Q: The target is a DUF2442 domain-containing protein from Pseudomonadota: MVAVKVLEGYRLWVRFDDGVEGEVDMGQLVHSPAAGVFAALVDQDIFAKAYVEHGAVTWPGELDLAPDAMHDEIKQNGIWVLR

The starting antibody Fv, numbered sequentially along each chain, is: VH: QVQLQQSGSEMARPGASVKLPCKASGDNFTLQFIHWVKQRHGHGPEWIGNIYPKNGLTNYAEKFKNKVTLTVDRSSRTVYMHLSRLTSEDSAVYYCTRSILFRPMDYWGQGTSLTVSS VL: DILMTQTPLSLPVSLGDQASISCRSSQNLQAYFGSSHHEWYLQRPGQSPKLLIYKVSKRASGVPDRFSGSGSGTDFTLKISRVEAEDLGIYYCFQRNFSPYTFGGGTKLEIK

Computed backbone of the complex, before any changes:
Amino acid sequence: MVAVKVLEGYRLWVRFDDGVEGEVDMGQLVHSPAAGVFAALVDQDIFAKAYVEHGAVTWPGELDLAPDAMHDEIKQNGIWVLR
Amino acid sequence: QVQLQQSGSEMARPGASVKLPCKASGDNFTLQFIHWVKQRHGHGPEWIGNIYPKNGLTNYAEKFKNKVTLTVDRSSRTVYMHLSRLTSEDSAVYYCTRSILFRPMDYWGQGTSLTVSS
Amino acid sequence: DILMTQTPLSLPVSLGDQASISCRSSQNLQAYFGSSHHEWYLQRPGQSPKLLIYKVSKRASGVPDRFSGSGSGTDFTLKISRVEAEDLGIYYCFQRNFSPYTFGGGTKLEIK
């Protein structure tokens, strides 16, 4: 992927190098009791620090999202809703 | 240089409550999760839960949800684990440990030995 | 809860041997949402646990390169290329992809 932009409400806009683009909605995941390591993203100051590293959406501290899964969901549905 | 200071030993009677401190020193106190881990003698460790001092967010393993409450005093940089309705099964070493954001638990306190006996 | 099963429970070795410890999770730790946060800890007698490996294969600061981690999905391995006396103790695998975070039952590395 080549770009990420942080939106309000725990959402991201992303674009891949093949032109696929869409949204990632993390609102349900970060508030889930099963969030695991993602629970810290409920802090908006941390969430806002998303960037692209090695082709993946990444946060400082070596947390990232799976770029292949993201691409497939966005290509099919226009959005990836994380639960 | 981070340090997590715990009391060495605590004694309690069955049915009582206890409050175990974990005092953090060093940078990044508000960007750390403070985790608690129980280890009974001769057993492996168990993750109890954690607290995020910046906003007080807590997460608990279901097993400990009605036994443990985590709190933070930001001014003294101390996290407290409150254990209630103590039984002999609560006798264990309790570690506090920290993770910076999504990084692993890379620094551990020396543990508090809790003994619950009549 | 995710069960983490370690084998063997006890691993007797001579100094200088290679050692290998297995950890199996009851669920795939590699989900759509991110990396496997699978870790290895060493607890020496009378000490707190010490982080060795995180994110499956990354060595923590100060951990010698004789320690290596590998694996994916449900199967993870810690290898020690040349066991030294300071490596003796109990090794625990750990996952923090899904709450509650869970440790394995432990593998005791001991001489002879």

A: All structures and binding effects here are computed predictions, not laboratory measurements.

Q: The first trial is VL Tyr32Phe, at a tyrosine resting against target Trp80. What happens?

A: Predicted binding is about the same, so the starting design remains the current lead. Phenylalanine still meets Trp80, suggesting that the hydroxyl adds little at this stage.

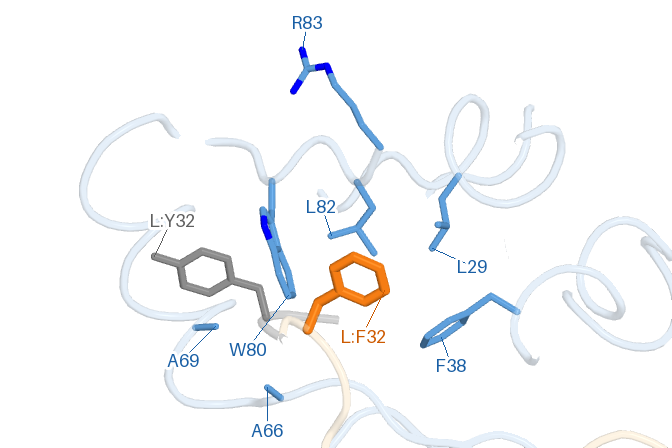
VL Tyr32Phe is shown near target Phe38 and Trp80, with the old side chain gray, the new one orange and target residues blue. Only one of the repeated predictions is pictured each time, with dashes for its possible hydrogen bonds; the text counts only contacts that most of the models share.

Q: What about VH Phe33Tyr/Phe102Leu with VL Tyr32Phe/Lys55Phe? VH Phe33 touches target Ala40, and VH Phe102 sits among target Val37, Ala40, Leu41, Ile46, Trp59 and Leu63. VL Tyr32 meets target Trp80, while VL Lys55 hydrogen-bonds to the target's Glu62 backbone.

A: Predicted binding is far weaker, and the set is dropped. The modelled complex is too uncertain to read contacts from, and no single mutation can be blamed.

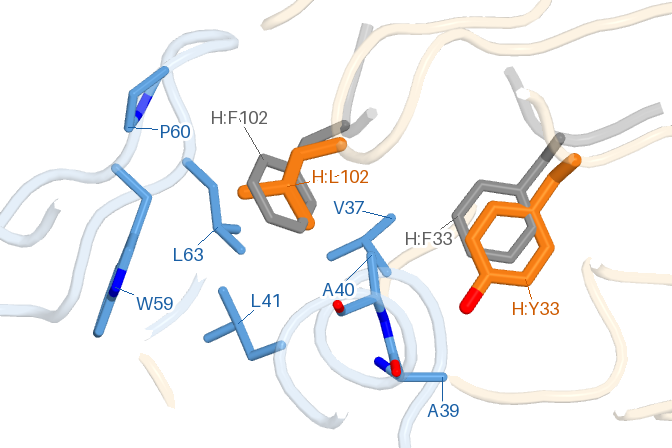
VH Phe33Tyr/Phe102Leu is shown with target Val37, Ala40, Trp59 and Leu63.

Q: VL Tyr101 lies against target Gly36 and hydrogen-bonds to its backbone. How does VL Tyr101Trp fare?

A: It leaves predicted binding essentially unchanged and is not kept. Tryptophan touches Gly36 without the bond. New hydrogen bonds elsewhere, including VL Ser99 to that same backbone, may compensate.

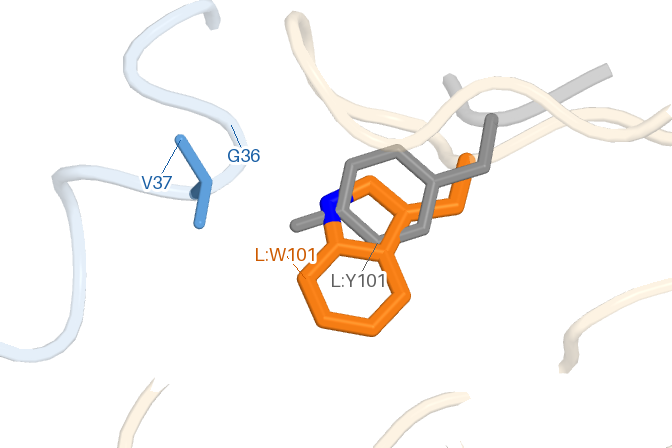
VL Tyr101Trp appears beside target Gly36 and Val37.

Q: And VL Asn97Ser, where the asparagine only grazes target Ala35, Gly36 and Val37?

A: Predicted binding is stronger, making this the current lead. Serine is just as peripheral, though VH Arg103 now leans on target Glu62. The local contacts do not explain the gain.

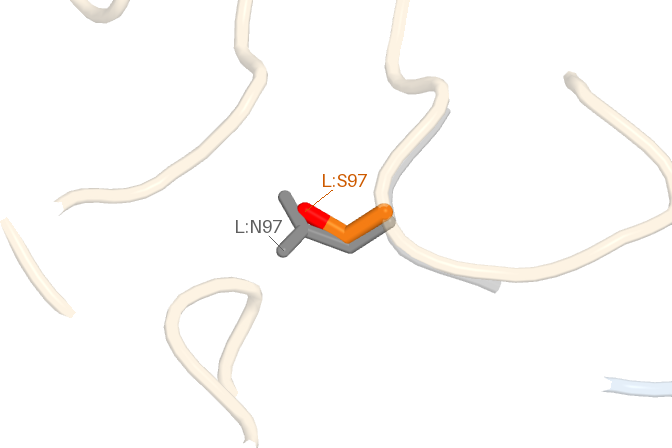
VL Asn97Ser is shown with no target residue near enough to draw.

Q: Next comes VH Thr58Ile with VL Phe33Ser. The threonine has no lasting target contact, while the phenylalanine touches target Val37, Phe38 and Leu63. What follows?

A: The pair gives stronger predicted binding and is carried forward. VH Ile58 stays off the target. VL Ser33 hydrogen-bonds to the backbone and side chain of target Asp64, while VL Gly34 loses its bond to that backbone. A small hydroxyl may suit this acidic spot, but neither mutation is tried alone.

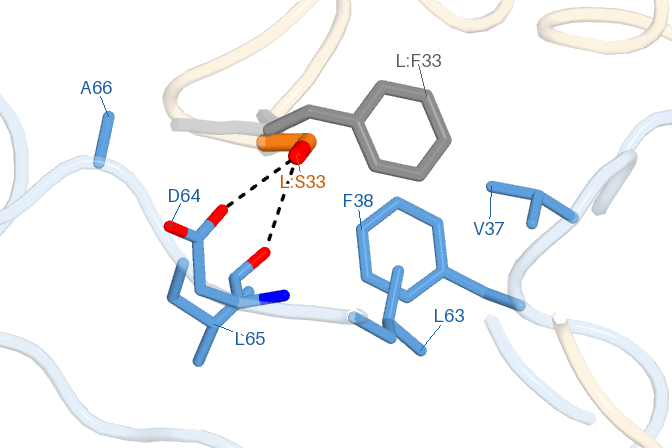
VL Phe33Ser is drawn with target Val37, Phe38, Leu63 and Asp64.

Q: What of VH Leu31Tyr with VL Phe98Leu? The leucine brushes target Ile46, and the phenylalanine skims target Ala34 and Gly36.

A: Predicted binding hardly moves, so the current lead stands. VH Tyr31 finds no consistent contact and VL Leu98 remains marginal, as might be expected at the rim of an interface.

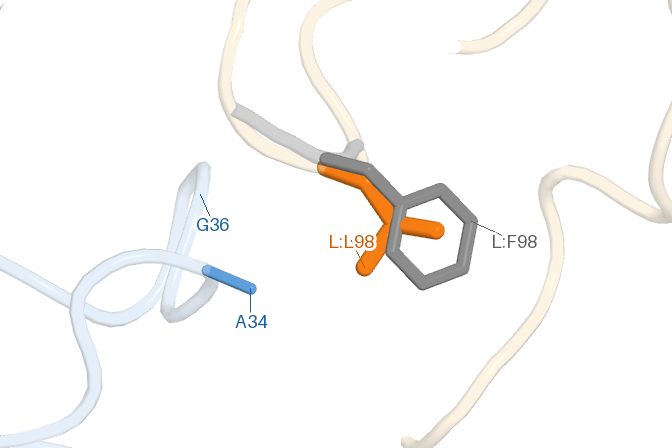
VL Phe98Leu appears near target Ala34 and Gly36.

Q: The VL Gly34 backbone hydrogen-bonds to target Asp64, and framework residue VL Tyr54 touches and hydrogen-bonds to target Glu62. What does VL Gly34Ala/Tyr54Lys do?

A: Predicted binding stays level, and neither is adopted. Alanine keeps the backbone bond, but lysine scarcely reaches Glu62 despite its opposite charge. VL Ser33 loses a bond to Asp64, while VL Lys55 settles against Glu62, perhaps offsetting the losses.

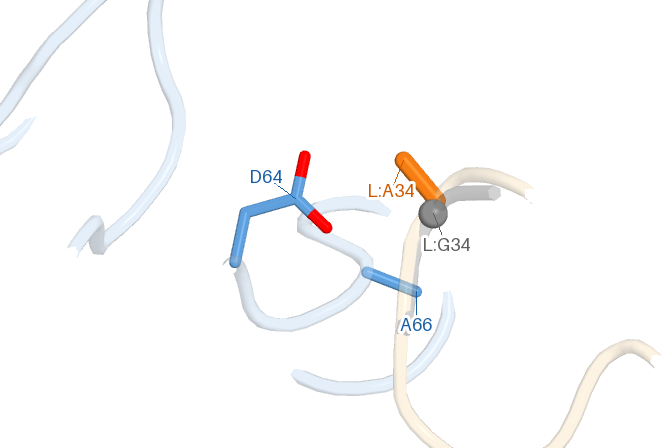
VL Gly34Ala is shown with target Asp64 and Ala66.

Q: How about VL Ser33Gln/Ser97Thr? VL Ser33 bonds to target Asp64, and VL Ser97 lightly touches the target's Ala35 to Val37 loop.

A: Predicted binding weakens, so both serines stay. Glutamine trades the Asp64 bonds for contact with target Phe38 and Leu63. Threonine remains peripheral, and VL Ser99 loses its bond to target Gly36. The lost hydrogen bonds are a plausible cause.

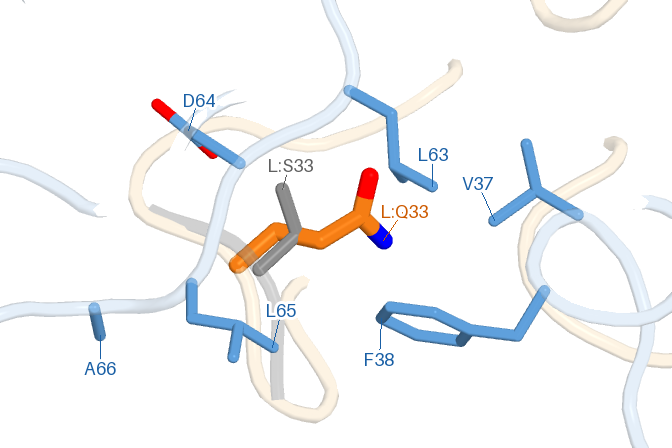
VL Ser33Gln is drawn among target Phe38, Leu63 and Asp64.

Q: In CDR-H3, VH Arg103 rests on target Gly61. What comes of VH Arg103His?

A: Weaker predicted binding, so arginine stays. Histidine touches both Gly61 and target Glu62, but it is shorter and mostly neutral, which probably suits that acidic neighbourhood less.

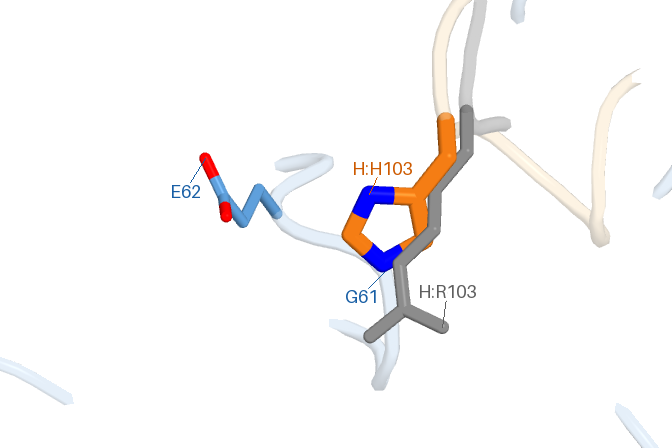
VH Arg103His appears beside target Gly61 and Glu62.

Q: Now take VH Phe102Tyr with VL Lys58Tyr. The phenylalanine fills the hydrophobic pocket around target Trp59, and the lysine forms a salt bridge with target Glu62. What is the result?

A: Binding is predicted to be weaker, and the pair is discarded. VH Tyr102 hydrogen-bonds to the target's Pro60 backbone but loses target Leu41 and Ile46. Glu62 loses the salt bridge and its contacts with VL Tyr54. Either a polar group in the pocket or the missing charge could be responsible.

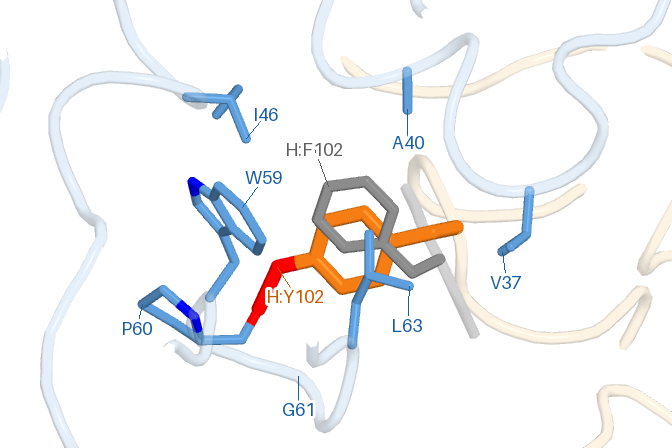
VH Phe102Tyr is shown among target Ile46, Trp59, Pro60 and Leu63.

Q: What about VL Tyr32Val/Arg96Val? In the current lead, VL Tyr32 nestles among target Leu29, Phe38, Trp80 and Leu82 and bonds to the backbones of target Ala66 and Arg83. VL Arg96 pairs backbone to backbone with target Val37.

A: Predicted binding is much weaker, so neither is kept. VL Val96 preserves its backbone bond. VL Val32 loses Leu29, Trp80 and Arg83, and its neighbours let go of target Asp64. Valine is probably too small for this patch, although removing the arginine may also matter.

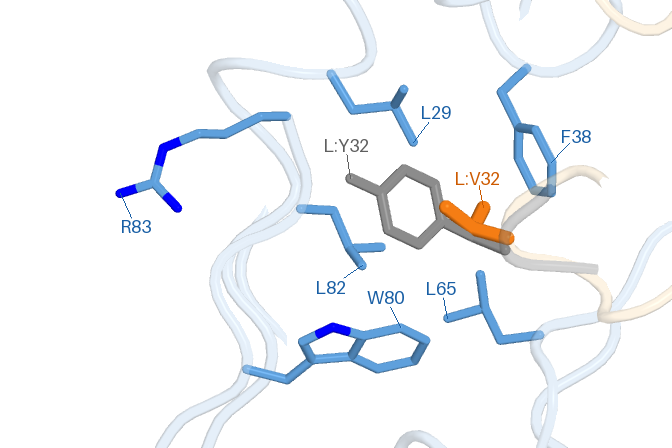
VL Tyr32Val is drawn with target Leu29, Phe38, Trp80 and Leu82.

Q: Back at the arginine lying on target Gly61, how does VH Arg103Asn do?

A: It weakens predicted binding and is set aside. Asparagine hardly reaches Gly61, and VL Tyr54 loses hold of target Glu62. Together with the histidine result, this suggests that length, positive charge or both matter here.

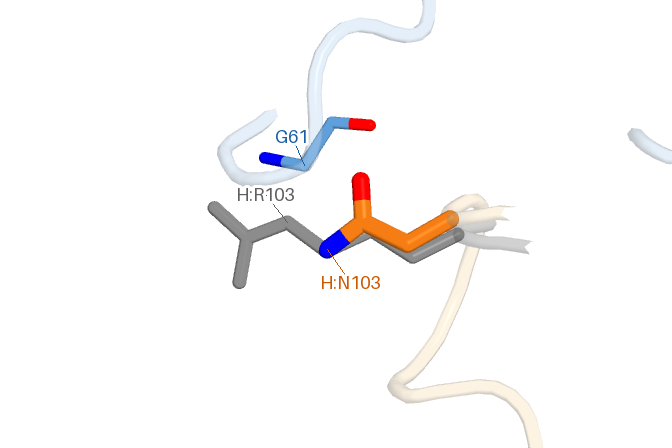
VH Arg103Asn appears next to target Gly61.

Q: VL Ser33Pro/Ser97Arg replaces the serine bonded to target Asp64 and the one skimming target Ala35 to Val37. What happens?

A: Predicted binding is weaker, and the current lead holds. Proline gives up Asp64 for target Phe38, Leu65, Trp80 and Leu82, and arginine also reaches Phe38. Meanwhile VL Tyr32 loses target Leu29, Phe38 and Ala66, so the new contacts may come at the price of displacing it.

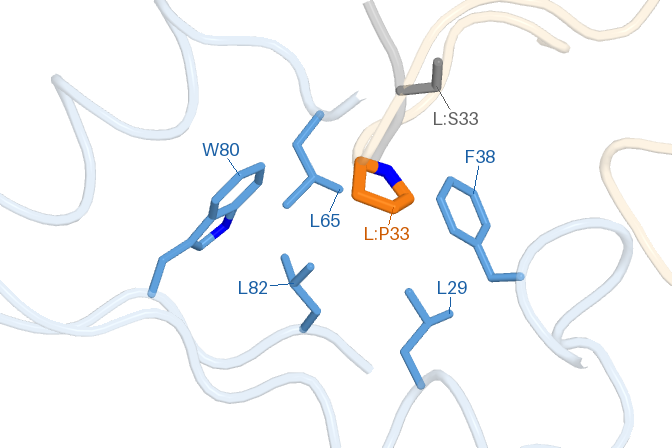
VL Ser33Pro is shown near target Phe38, Leu65 and Trp80, with the old binder overlaid on the new pose.

Q: VH Lys54 lies against target Asp43 and forms salt bridges with it and target Asp45. What does VH Lys54Arg change?

A: Predicted binding becomes weaker, so lysine is retained. Arginine keeps the salt bridges but loses the close fit against Asp43. Shape appears to count as well as charge.

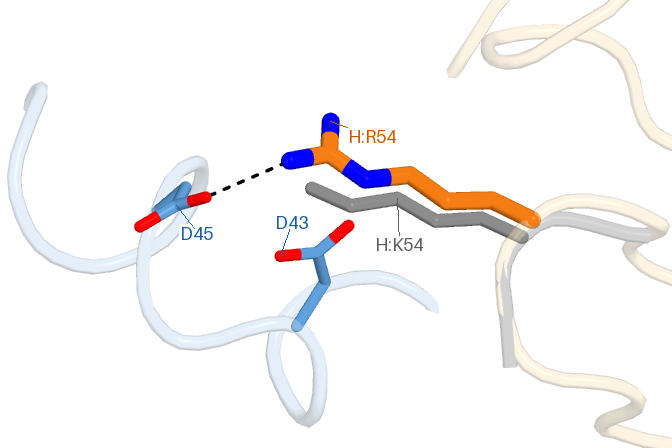
VH Lys54Arg is drawn with target Asp43 and Asp45.

Q: This trial combines VH Tyr52Phe with VL Ala31Leu/Ser97Glu/Tyr101Phe. VH Tyr52 touches and hydrogen-bonds to target Asp43, as VL Tyr101 does to target Gly36. VL Ala31 has no stable contact, and VL Ser97 grazes target Ala35 to Val37. How does it fare?

A: Predicted binding is stronger, and this becomes the current lead. VH Phe52 lies against target Ala40 and Ile46, VL Leu31 brushes target Trp80, and VL Phe101 stays on Gly36. Backbone-to-backbone bonds form from VL Glu97, Ser99 and Gly34 to target Val37, Ala34 and Asp64 respectively, while VL Ser33 releases Asp64. Better backbone pairing and nonpolar contact may outweigh the lost hydroxyl bonds, though no mutation can be credited individually.

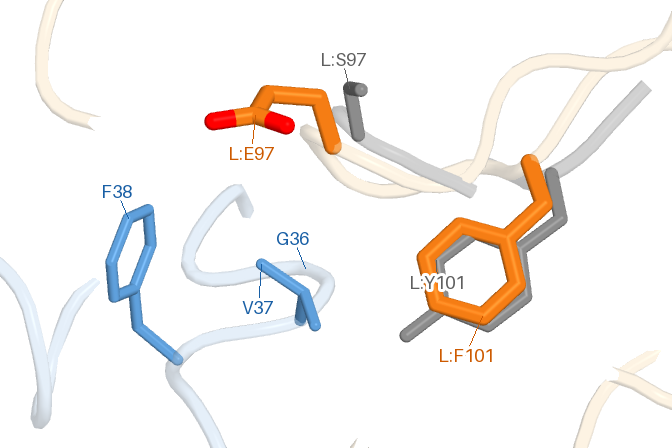
VL Ser97Glu/Tyr101Phe appears beside target Gly36, Val37 and Phe38.

Q: What about VH Pro53Leu with VL Val56Ala, where neither original residue keeps contact with the target?

A: The pair strengthens predicted binding and joins the current lead. Neither new residue engages the target, so contacts offer no explanation. An effect on loop shape is possible.

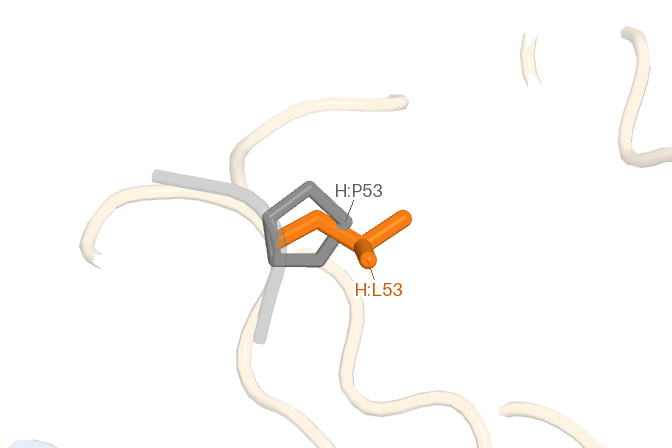
VH Pro53Leu is shown without target residues, none being close enough to draw.

Q: And the reversion VL Glu97Ser/Phe101Tyr? The glutamate's backbone bonds to target Val37, and the phenylalanine rests on target Gly36.

A: Predicted binding is weaker, so the reversion is dropped. Tyrosine regains its Gly36 bond, and VL Ser33 and Tyr54 recover theirs to target Asp64 and Glu62. However, the backbone pairings at VL positions 34, 97 and 99 disappear, suggesting that they are worth more here than the restored side-chain bonds.

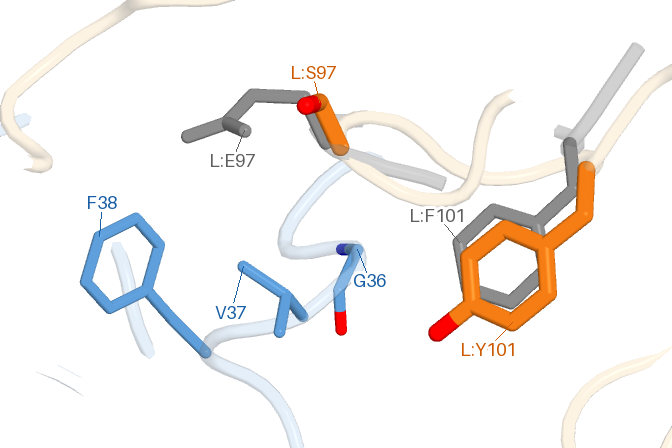
VL Glu97Ser/Phe101Tyr is drawn with target Gly36, Val37 and Phe38.

Q: VH Phe102Met with VL Tyr32Met replaces the rings in the target's Trp59 pocket and on its Trp80 patch, respectively. What follows?

A: Far weaker predicted binding, and the current lead is unchanged. VH Met102 loses target Ala40, Leu41, Ile46 and Trp59. VL Met32 keeps its hydrophobic partners but loses the bond to target Arg83, and VL Ser99 loses its bonds too. An underfilled pocket is a likely cause, though the mutations are not separated.

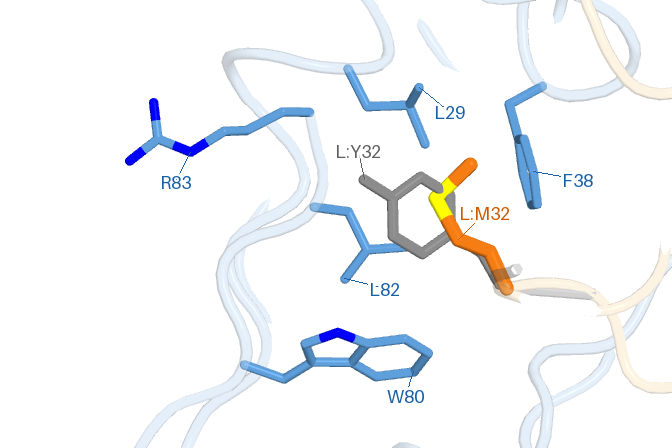
VL Tyr32Met appears among target Leu29, Phe38, Trp80, Leu82 and Arg83.

Q: Which design is best overall?

A: The one carrying VH Tyr52Phe/Pro53Leu/Thr58Ile and VL Ala31Leu/Phe33Ser/Val56Ala/Asn97Glu/Tyr101Phe. Its predicted binding is far stronger than the starting design's, and its interface is modelled with confidence. Its sequence is: VH: QVQLQQSGSEMARPGASVKLPCKASGDNFTLQFIHWVKQRHGHGPEWIGNIFLKNGLINYAEKFKNKVTLTVDRSSRTVYMHLSRLTSEDSAVYYCTRSILFRPMDYWGQGTSLTVSS VL: DILMTQTPLSLPVSLGDQASISCRSSQNLQLYSGSSHHEWYLQRPGQSPKLLIYKASKRASGVPDRFSGSGSGTDFTLKISRVEAEDLGIYYCFQREFSPFTFGGGTKLEIK

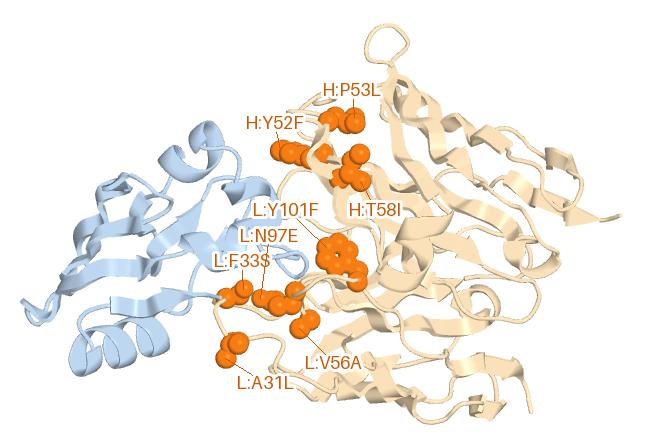
The whole final complex is shown with the target pale blue, the binder pale orange and side chains that differ from the start as orange spheres.

Q: So what does this target want from a binder?

A: The predictions favor aromatic anchors: VH Phe102 in the pocket around target Trp59, and VL Tyr32 against target Phe38 and Trp80, where phenylalanine also serves in the starting design. They favor positive side chains facing the acids, with VH Lys54 at target Asp43 and Asp45, and VH Arg103 and VL Lys58 at target Glu62. They also favor backbone pairing with target Ala34, Val37 and Asp64, seen when VL Glu97 and Phe101 occur together, alongside a small serine at VL position 33.

The predictions argue against non-aromatic replacements for the anchors, a hydroxyl on VH Phe102, and glutamine or proline at VL position 33, although that evidence comes from combined mutations. Single mutations warn against shortening VH Arg103 to histidine or asparagine, and against exchanging VH Lys54 even for arginine.